Tuning a nanobody against an Eggerthella OB-fold protein

The target is an OB-fold protein from Eggerthella, or possibly one domain of it: MVYHAWKYDDPSLSYNSYTVADLLNELEGNAMRAKDAHKNELVQLKGYIAGFDASGSYVTVGTSDRWSFDDVRCDIETDEQKAILSDHSVGDYICLQGKITMVGELLGYSMDIHRIL

The starting nanobody, numbered sequentially along the chain: QVQLVESGGGVVQPGRSLRLSCAASGSISYLRLMGWYRQAPGKQRELVASIKSGDGKTNYADSVKGRFTISRDNSKNTMYLQMNSLKPEDTAVYYCYALVLVFASAYSYQKVLYWGQGTQVTVSS

Folding the sequences together gives this model.
Amino acid sequence: MVYHAWKYDDPSLSYNSYTVADLLNELEGNAMRAKDAHKNELVQLKGYIAGFDASGSYVTVGTSDRWSFDDVRCDIETDEQKAILSDHSVGDYICLQGKITMVGELLGYSMDIHRIL
Amino acid sequence: QVQLVESGGGVVQPGRSLRLSCAASGSISYLRLMGWYRQAPGKQRELVASIKSGDGKTNYADSVKGRFTISRDNSKNTMYLQMNSLKPEDTAVYYCYALVLVFASAYSYQKVLYWGQGTQVTVSS
Repeated sequence: MVYHAWKYDDPSLSYNSYTVADLLNELEGNAMRAKDAHKNELVQLKGYIAGFDASGSYVTVGTSDRWSFDDVRCDIETDEQKAILSDHSVGDYICLQGKITMVGELLGYSMDIHRIL
Repeated sequence: QVQLVESGGGVVQPGRSLRLSCAASGSISYLRLMGWYRQAPGKQRELVASIKSGDGKTNYADSVKGRFTISRDNSKNTMYLQMNSLKPEDTAVYYCYALVLVFASAYSYQKVLYWGQGTQVTVSS
């Protein structure tokens, strides 16, 4: 397997770091402001895997409260990402980089995964 | 599949009360959250109130806090919105919604959002 030095290959890319709890608190506080701040933002998301889509299209990443189901939908974009995630389990701590694609009061956050760290 | 049917809308004078109902039916896996959105002509849809199934935690829009109360009757699969001290600015179509978790396994689920058809509430003299 060849390592890719993505961060050093394009130093103009900057990913702002958040936990899932940070993002959920902002959404609960003011959904309009959360949308203005985070839609299309490049983020590094930290949290706990809450679930896996059976078809392999996405995973959900939540807080340490596994049963809250307050989480971020993280869309799987490549077969490589799918392979990496298939070796994980619910409850694993995970760090992802990607782009937030949706911010809504009802369905919460969605993002496209760029890489799994 | 889940169906949501609203009732209780109508025309009332300012200061009066209405009670909206939303009956849920169908194949309901896990009902995570129910609530009400409203949309007035020319405005974006606005969250009014929500209630979580697990802990019963409620949330309200600032514009309705203290006047509206959301509640749930688990025995009838029905949710209610008690709307007191109604104002002309409460005039809108009110939509019931439900967020359902659909599990393929203990570790695999989807969030599915269902909407009712809406019920008109008009507050005018």

Every structure and effect here is a computed prediction, with no experimental confirmation.

The first mutant changes the binder's lysine 57 to arginine and tyrosine 107 to lysine, and affinity will probably decrease. In the starting design, Lys57 in CDR2 forms a salt bridge with the target's Glu28. Tyr107 in CDR3 hydrogen-bonds backbone to backbone with the target's Phe52 and rests its side chain on Val90. The mutant cannot be placed reliably, so its contacts are unknown. Arginine keeps the charge at 57, which makes a charged lysine beside a greasy valine the likelier problem, but the two mutations are not separated. The start remains the working design.

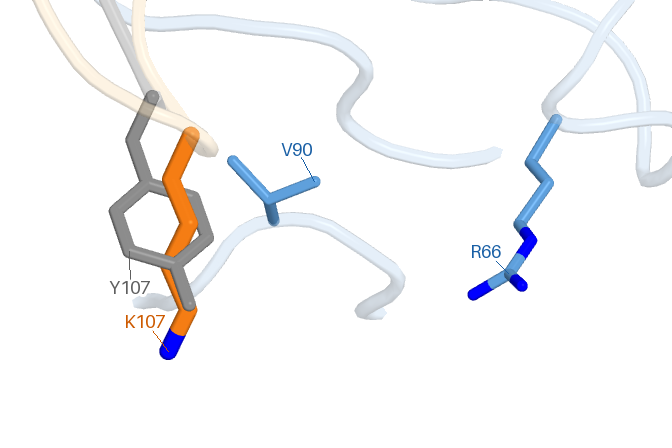
Tyrosine 107 to lysine near the target's Arg66 and Val90, with the old side chain gray, the new one orange and target residues blue. In every panel, a dashed line is a polar contact in that particular model; the discussion ignores those that don't recur across predictions.

With phenylalanine 103 to leucine, predicted binding deteriorates. Phe103, in CDR3, lies against Phe69 in a target loop, and the leucine version has no dependable binding position. Leucine is still hydrophobic, so the flat aromatic face may be what suits this contact. Phe103 stays.

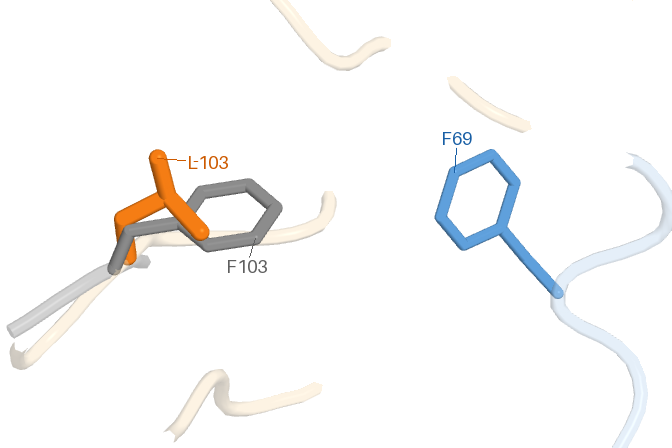
Phenylalanine 103 to leucine, with the target's Phe69.

Here's my read on tyrosine 107 to phenylalanine: probably no real difference in affinity. The backbone hydrogen bond to the target's Phe52 and the contact with Val90 both survive, and the ring also leans on the target's Arg66. The tyrosine hydroxyl seems to contribute little. The working design is unchanged.

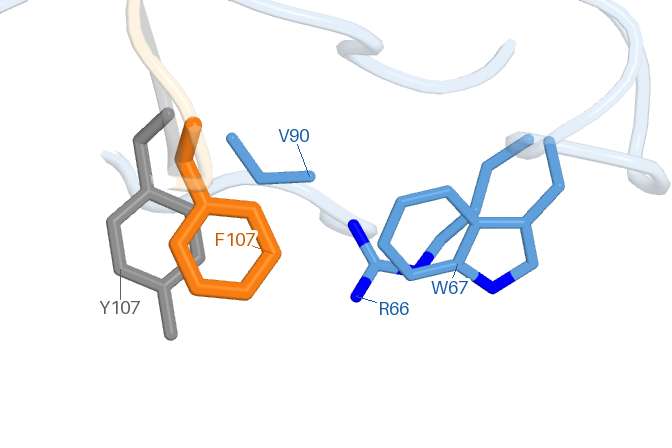
Tyrosine 107 to phenylalanine, with the target's Arg66, Trp67 and Val90.

For serine 108 to arginine together with tyrosine 109 to arginine, predicted binding heads downward. Both of these CDR3 residues are closely engaged. Ser108 hydrogen-bonds to the backbone of the target's Phe52 and Ala54 and nestles against Ala54. Tyr109 covers the target's Gly51 and Phe69, hydrogen-bonds to Thr60 and Asp71, and reaches Tyr58 through its own backbone. The mutant's placement is uncertain, but two long, charged side chains plausibly fit badly where a small polar group and a ring sat. Neither is kept.

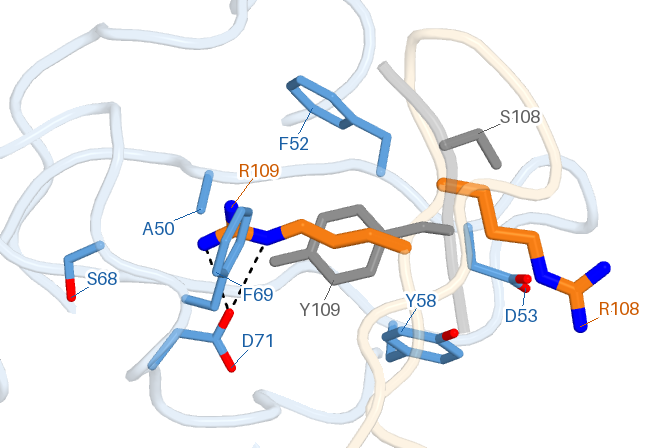
Serine 108 and tyrosine 109 to arginine, with target residues including Phe52, Tyr58, Phe69 and Asp71.

The predicted call on asparagine 59 to histidine is neutral. Asn59, in CDR2, only grazes the target's Glu28, which fits a position with little at stake. The mutant's binding position is uncertain, though, so the tie says little about what histidine does there. The working design keeps Asn59.

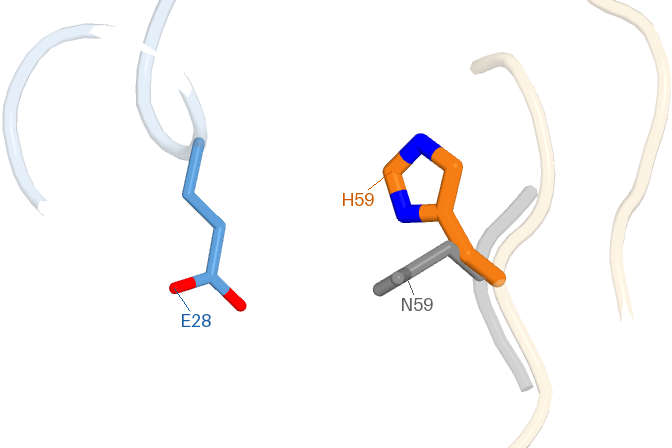
Asparagine 59 to histidine, with the target's Glu28.

Against the working design, tyrosine 107 to isoleucine likely wins on binding. Isoleucine keeps the same partners on the target, bonding to Phe52 through the backbone and sitting on Val90, so the contacts alone do not explain the gain. One possibility is that isoleucine, which branches close to the backbone and favors extended conformations, steadies the pairing with the target's strand while still offering Val90 a hydrophobic surface. This mutant becomes the working design.

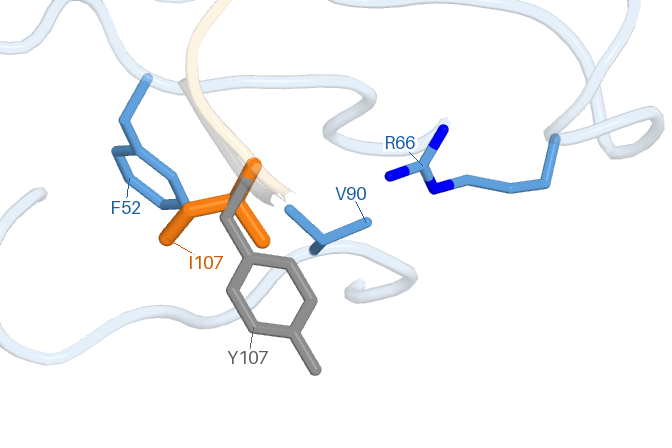
Tyrosine 107 to isoleucine, with the target's Phe52, Arg66 and Val90.

If phenylalanine 103 goes to tyrosine, affinity will probably decrease sharply. The original ring lies on the target's Phe69, and adding just a hydroxyl leaves the complex without a trustworthy arrangement. The hydroxyl may lack room or a hydrogen-bonding partner. Taken with the leucine result, this suggests that the site wants both the shape and the nonpolar character of phenylalanine, which stays.

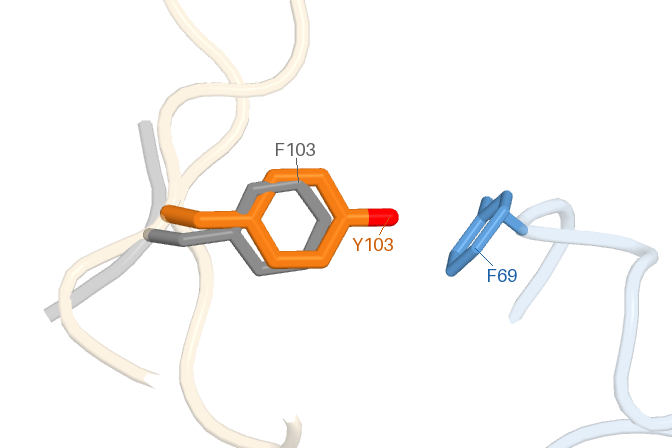
Phenylalanine 103 to tyrosine, with the target's Phe69.

After tyrosine 30 to asparagine and valine 102 to glutamate, predicted binding improves. Tyr30 in CDR1 only brushes the target's Phe69, Val102 in CDR3 has no lasting contact, and neither replacement holds on to the target. Elsewhere, the binder's Tyr109 picks up the target's Ala50, while its Lys52 loses a salt bridge to Asp70 and its Ser108 loses the hydrogen bond to Ala54. These shifts do not account for the gain, which may come indirectly through loop shape. Both mutations go forward, with no way to divide the credit.

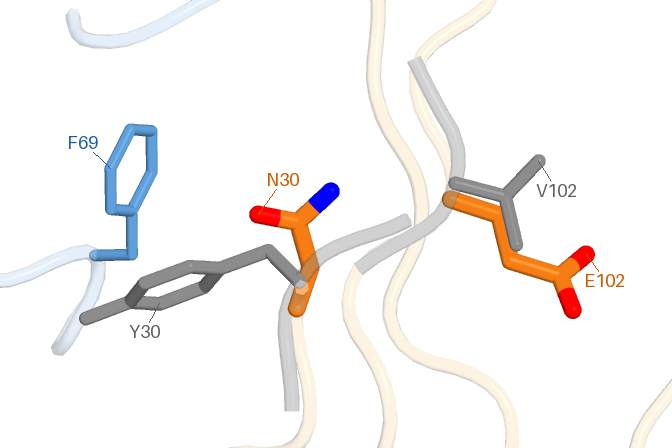
Tyrosine 30 to asparagine and valine 102 to glutamate, with the target's Phe69.

My read on lysine 57 to arginine with leucine 99 to isoleucine is a probable loss in affinity. In CDR3, Ile99 settles onto the target's Leu106, where Leu99 only skimmed Leu106 and Leu107, and the binder's Ser108 regains its bond to Ala54. But Arg57 does not maintain the salt bridge that lysine made with the target's Glu28, and the binder's Lys111 loses its own with Asp71. The lost charge pairs may outweigh the extra packing, and arginine evidently is no automatic stand-in for lysine. Both mutations are dropped.

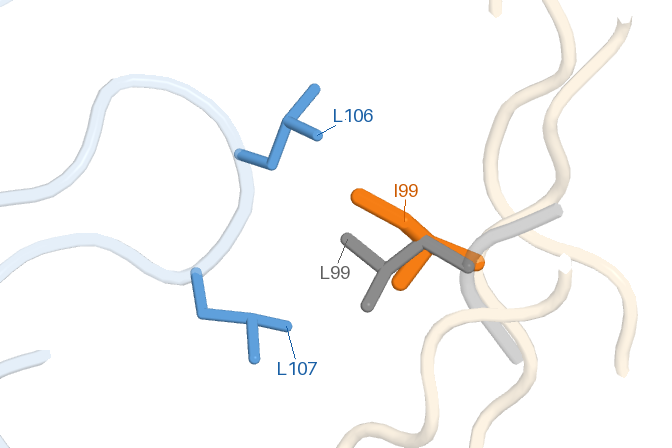
Leucine 99 to isoleucine, with the target's Leu106 and Leu107.

Leucine 99 to phenylalanine plus serine 108 to glycine sends predicted binding steeply downward. In the working design, Leu99 sits at the edge of the target's Leu106 and Leu107, and Ser108 bonds to the Phe52 backbone and touches Ala54. No reliable arrangement emerges for the mutant. The ring could crowd the leucines, or glycine could loosen the loop as it gives up the serine hydroxyl. The working design stands.

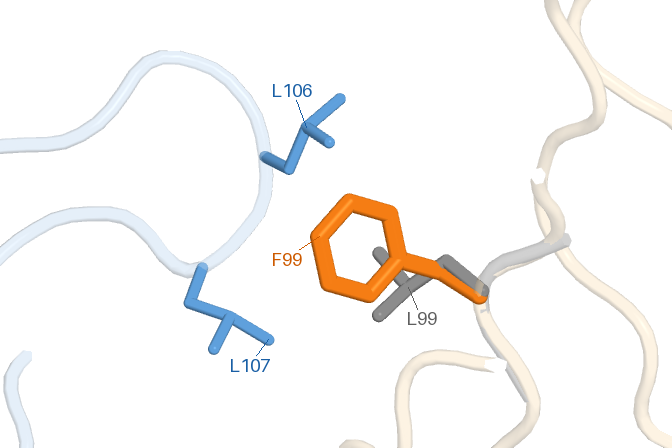
Leucine 99 to phenylalanine, overlaid on the working design's pose, with the target's Leu106 and Leu107.

For isoleucine 107 to threonine with lysine 111 to leucine, the predicted call is strongly unfavorable. Threonine branches like isoleucine but offers the target's Val90 a smaller, more polar surface. Leucine cannot make the salt bridge that Lys111, in CDR3, forms with the target's Asp71. Either could be costly, and with the mutant's placement in doubt the blame cannot be assigned. Neither is carried forward.

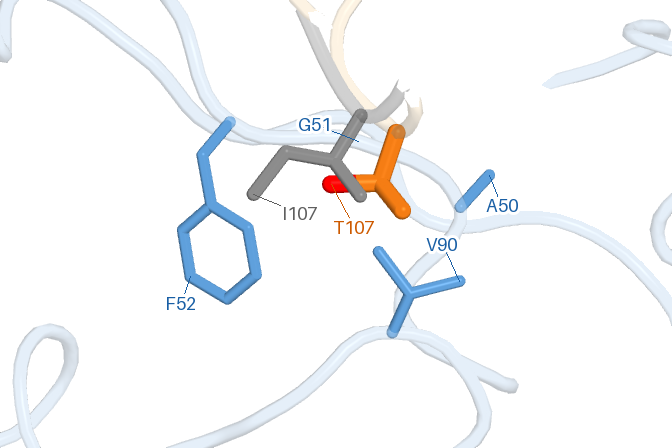
Isoleucine 107 to threonine, overlaid on the working design's pose, with the target's Ala50, Gly51, Phe52 and Val90.

Against the working design, serine 108 to arginine with tyrosine 109 to phenylalanine likely loses on binding by a wide margin. Phenylalanine keeps the ring that now covers the target's Ala50, Thr60 and Phe69, but lacks the hydroxyl for hydrogen bonding to Thr60 and Asp71. Arginine again puts bulk where serine tucks against the target's Phe52 backbone and Ala54. Both explanations are inferences, since this mutant has no well-defined position, and the original residues stay.

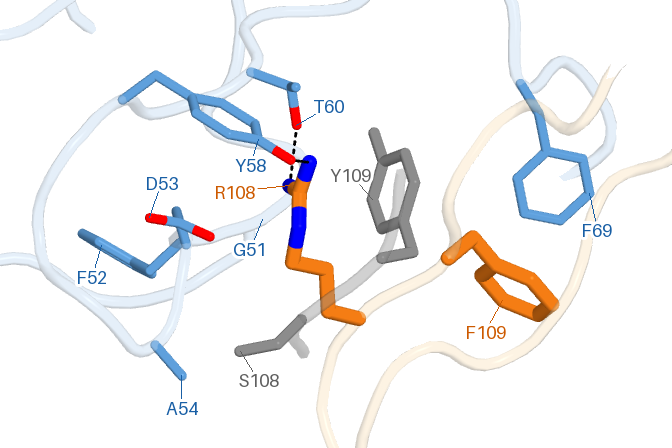
Serine 108 to arginine and tyrosine 109 to phenylalanine, with target residues including Phe52, Ala54, Thr60 and Phe69.

With isoleucine 107 to methionine, affinity will probably fall a long way. Ile107 pairs with the target's Phe52 and rests on Val90, whereas the methionine version cannot be docked with any certainty. As a lone mutation, it shows that hydrophobicity is not enough here. Isoleucine, tyrosine and phenylalanine are all stiffer than methionine, so the site may prefer a firm nonpolar shape to a flexible chain. Ile107 is retained.

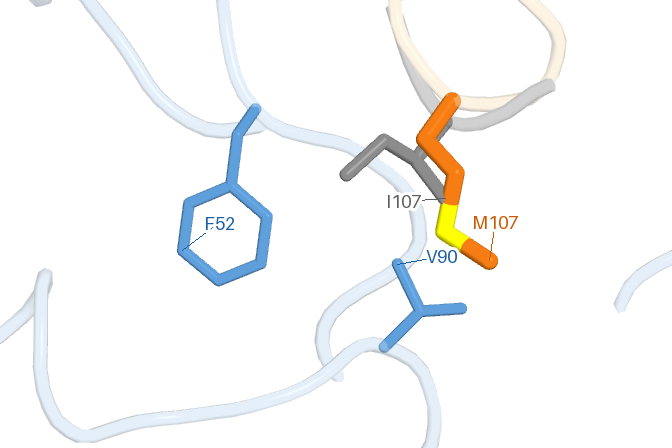
Isoleucine 107 to methionine, with the target's Phe52 and Val90.

After phenylalanine 103 to valine and tyrosine 109 to phenylalanine, predicted binding deteriorates badly. Both original rings touch the target's Phe69. Valine shrinks one to a short stub, and phenylalanine strips the other of its hydroxyl beside the target's Thr60 and Asp71. The new contacts cannot be read reliably. Since position 103 has already proved sensitive, this result does not establish the hydroxyl's worth by itself. The pair is discarded.

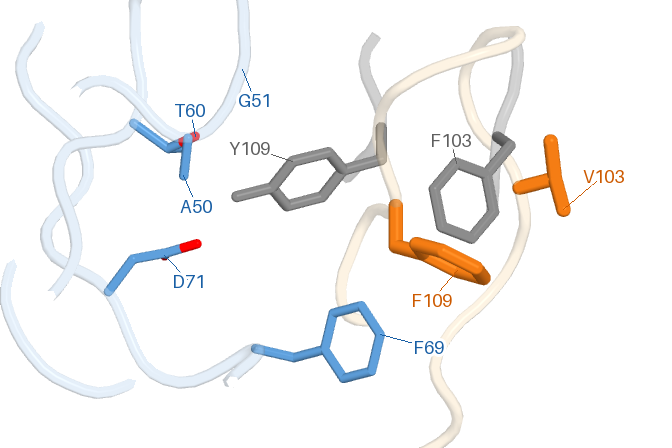
Phenylalanine 103 to valine and tyrosine 109 to phenylalanine, with the target's Ala50, Gly51, Thr60, Phe69 and Asp71.

I read isoleucine 107 to aspartate with tyrosine 109 to isoleucine as probably a large loss in affinity. Aspartate would put a negative charge against the target's hydrophobic Val90. Isoleucine at 109 offers neither a broad ring for the target's Ala50 and Phe69 nor a polar tip for Thr60 and Asp71. Either mismatch could explain why the mutant finds no convincing position, and the working design stays as it is.

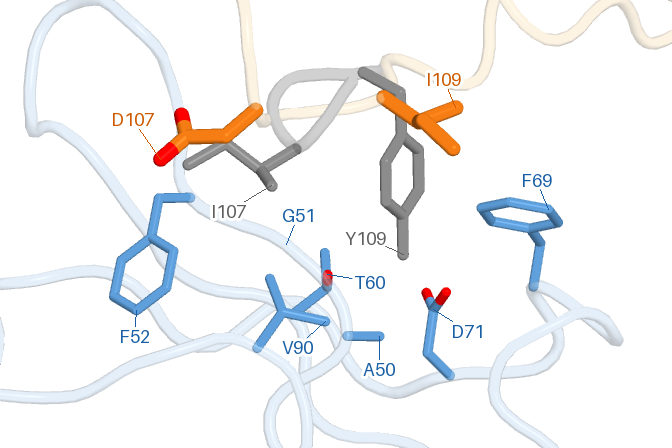
Isoleucine 107 to aspartate and tyrosine 109 to isoleucine, overlaid on the working design's pose, with target residues including Phe52, Thr60, Phe69, Asp71 and Val90.

For arginine 32 to valine with leucine 101 to alanine, predicted binding moves steeply upward. Arg32 in CDR1 had a hydrogen bond to the backbone of the target's Ser68 and a salt bridge with Asp70. Valine gives up both and lies against the target's Phe69, which Ala101 in CDR3 still touches as leucine did. Around them, the binder's Asn30 now reaches Phe69, its Phe103 gains the target's Trp67, and its Lys52 recovers the salt bridge with Asp70. The smaller side chains seem to let the loops close more snugly around Phe69, with lysine taking over the charge pairing. The gain belongs to the pair, and both enter the working design.

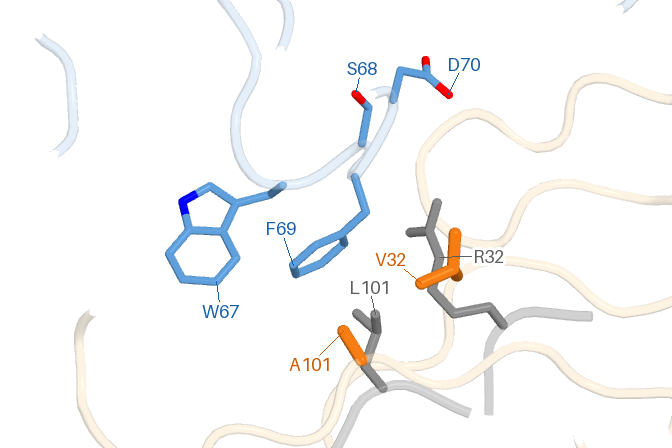
Arginine 32 to valine and leucine 101 to alanine, with the target's Trp67, Ser68, Phe69 and Asp70.

The predicted call on glycine 54 to lysine with glutamine 110 to arginine is neutral. Gly54 in CDR2 has no lasting contact, and lysine there forms a salt bridge with the target's Asp65. In CDR3, Arg110 only grazes the target's Tyr58, just as glutamine did. A salt bridge at the rim may earn little because water competes for both charges. Neither mutation is kept.

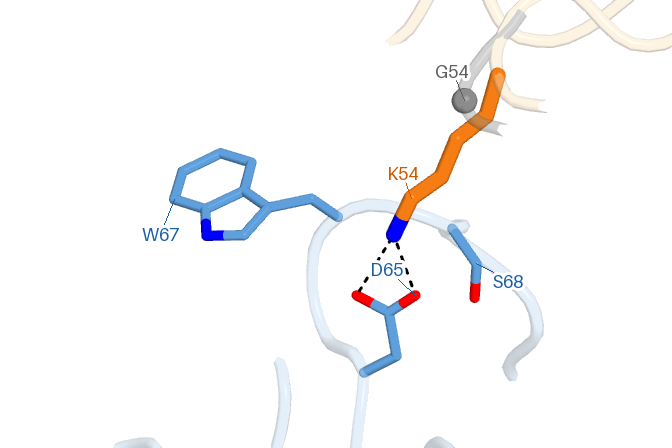
Glycine 54 to lysine, with the target's Asp65, Trp67 and Ser68.

The best design overall carries tyrosine 30 to asparagine, arginine 32 to valine, leucine 101 to alanine, valine 102 to glutamate and tyrosine 107 to isoleucine. It is predicted to bind far better than the start, with moderate confidence in the modelled interface.

Its sequence is: QVQLVESGGGVVQPGRSLRLSCAASGSISNLVLMGWYRQAPGKQRELVASIKSGDGKTNYADSVKGRFTISRDNSKNTMYLQMNSLKPEDTAVYYCYALVAEFASAISYQKVLYWGQGTQVTVSS

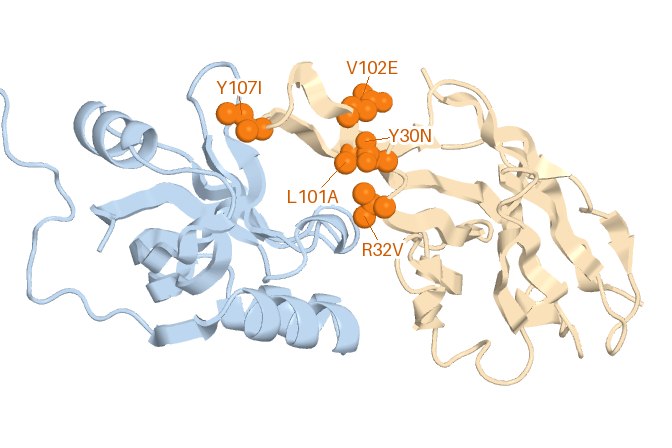
The whole final complex, with the target pale blue, the binder pale orange and the side chains that differ from the start as orange spheres.

The predictions favor a close, largely nonpolar fit around the target's Phe69, with the binder's Val32 and Ala101 as a compact pair, Asn30 alongside, and phenylalanine at 103 rather than leucine or tyrosine. Along the target's strand at Phe52, they favor isoleucine at binder position 107, pairing through its backbone and covering Val90, followed by a small polar Ser108 and by Tyr109, with a ring for packing and a hydroxyl for Thr60 and Asp71. Every mutant altering 108 or 109 fares worse, though always with two mutations at once.

The favored design also keeps lysines at binder positions 52, 57 and 111 facing the target's Glu28, Asp70 and Asp71. Its Tyr37, Tyr97, Leu113 and Trp115 gather around the target's Leu106, with Tyr37 and Leu47 meeting Glu105, though none of that patch's five binder residues is tested by mutation. The predictions argue against flexible or charged side chains at 107, against disturbing 108 and 109, and against counting on an extra salt bridge at the rim to improve binding.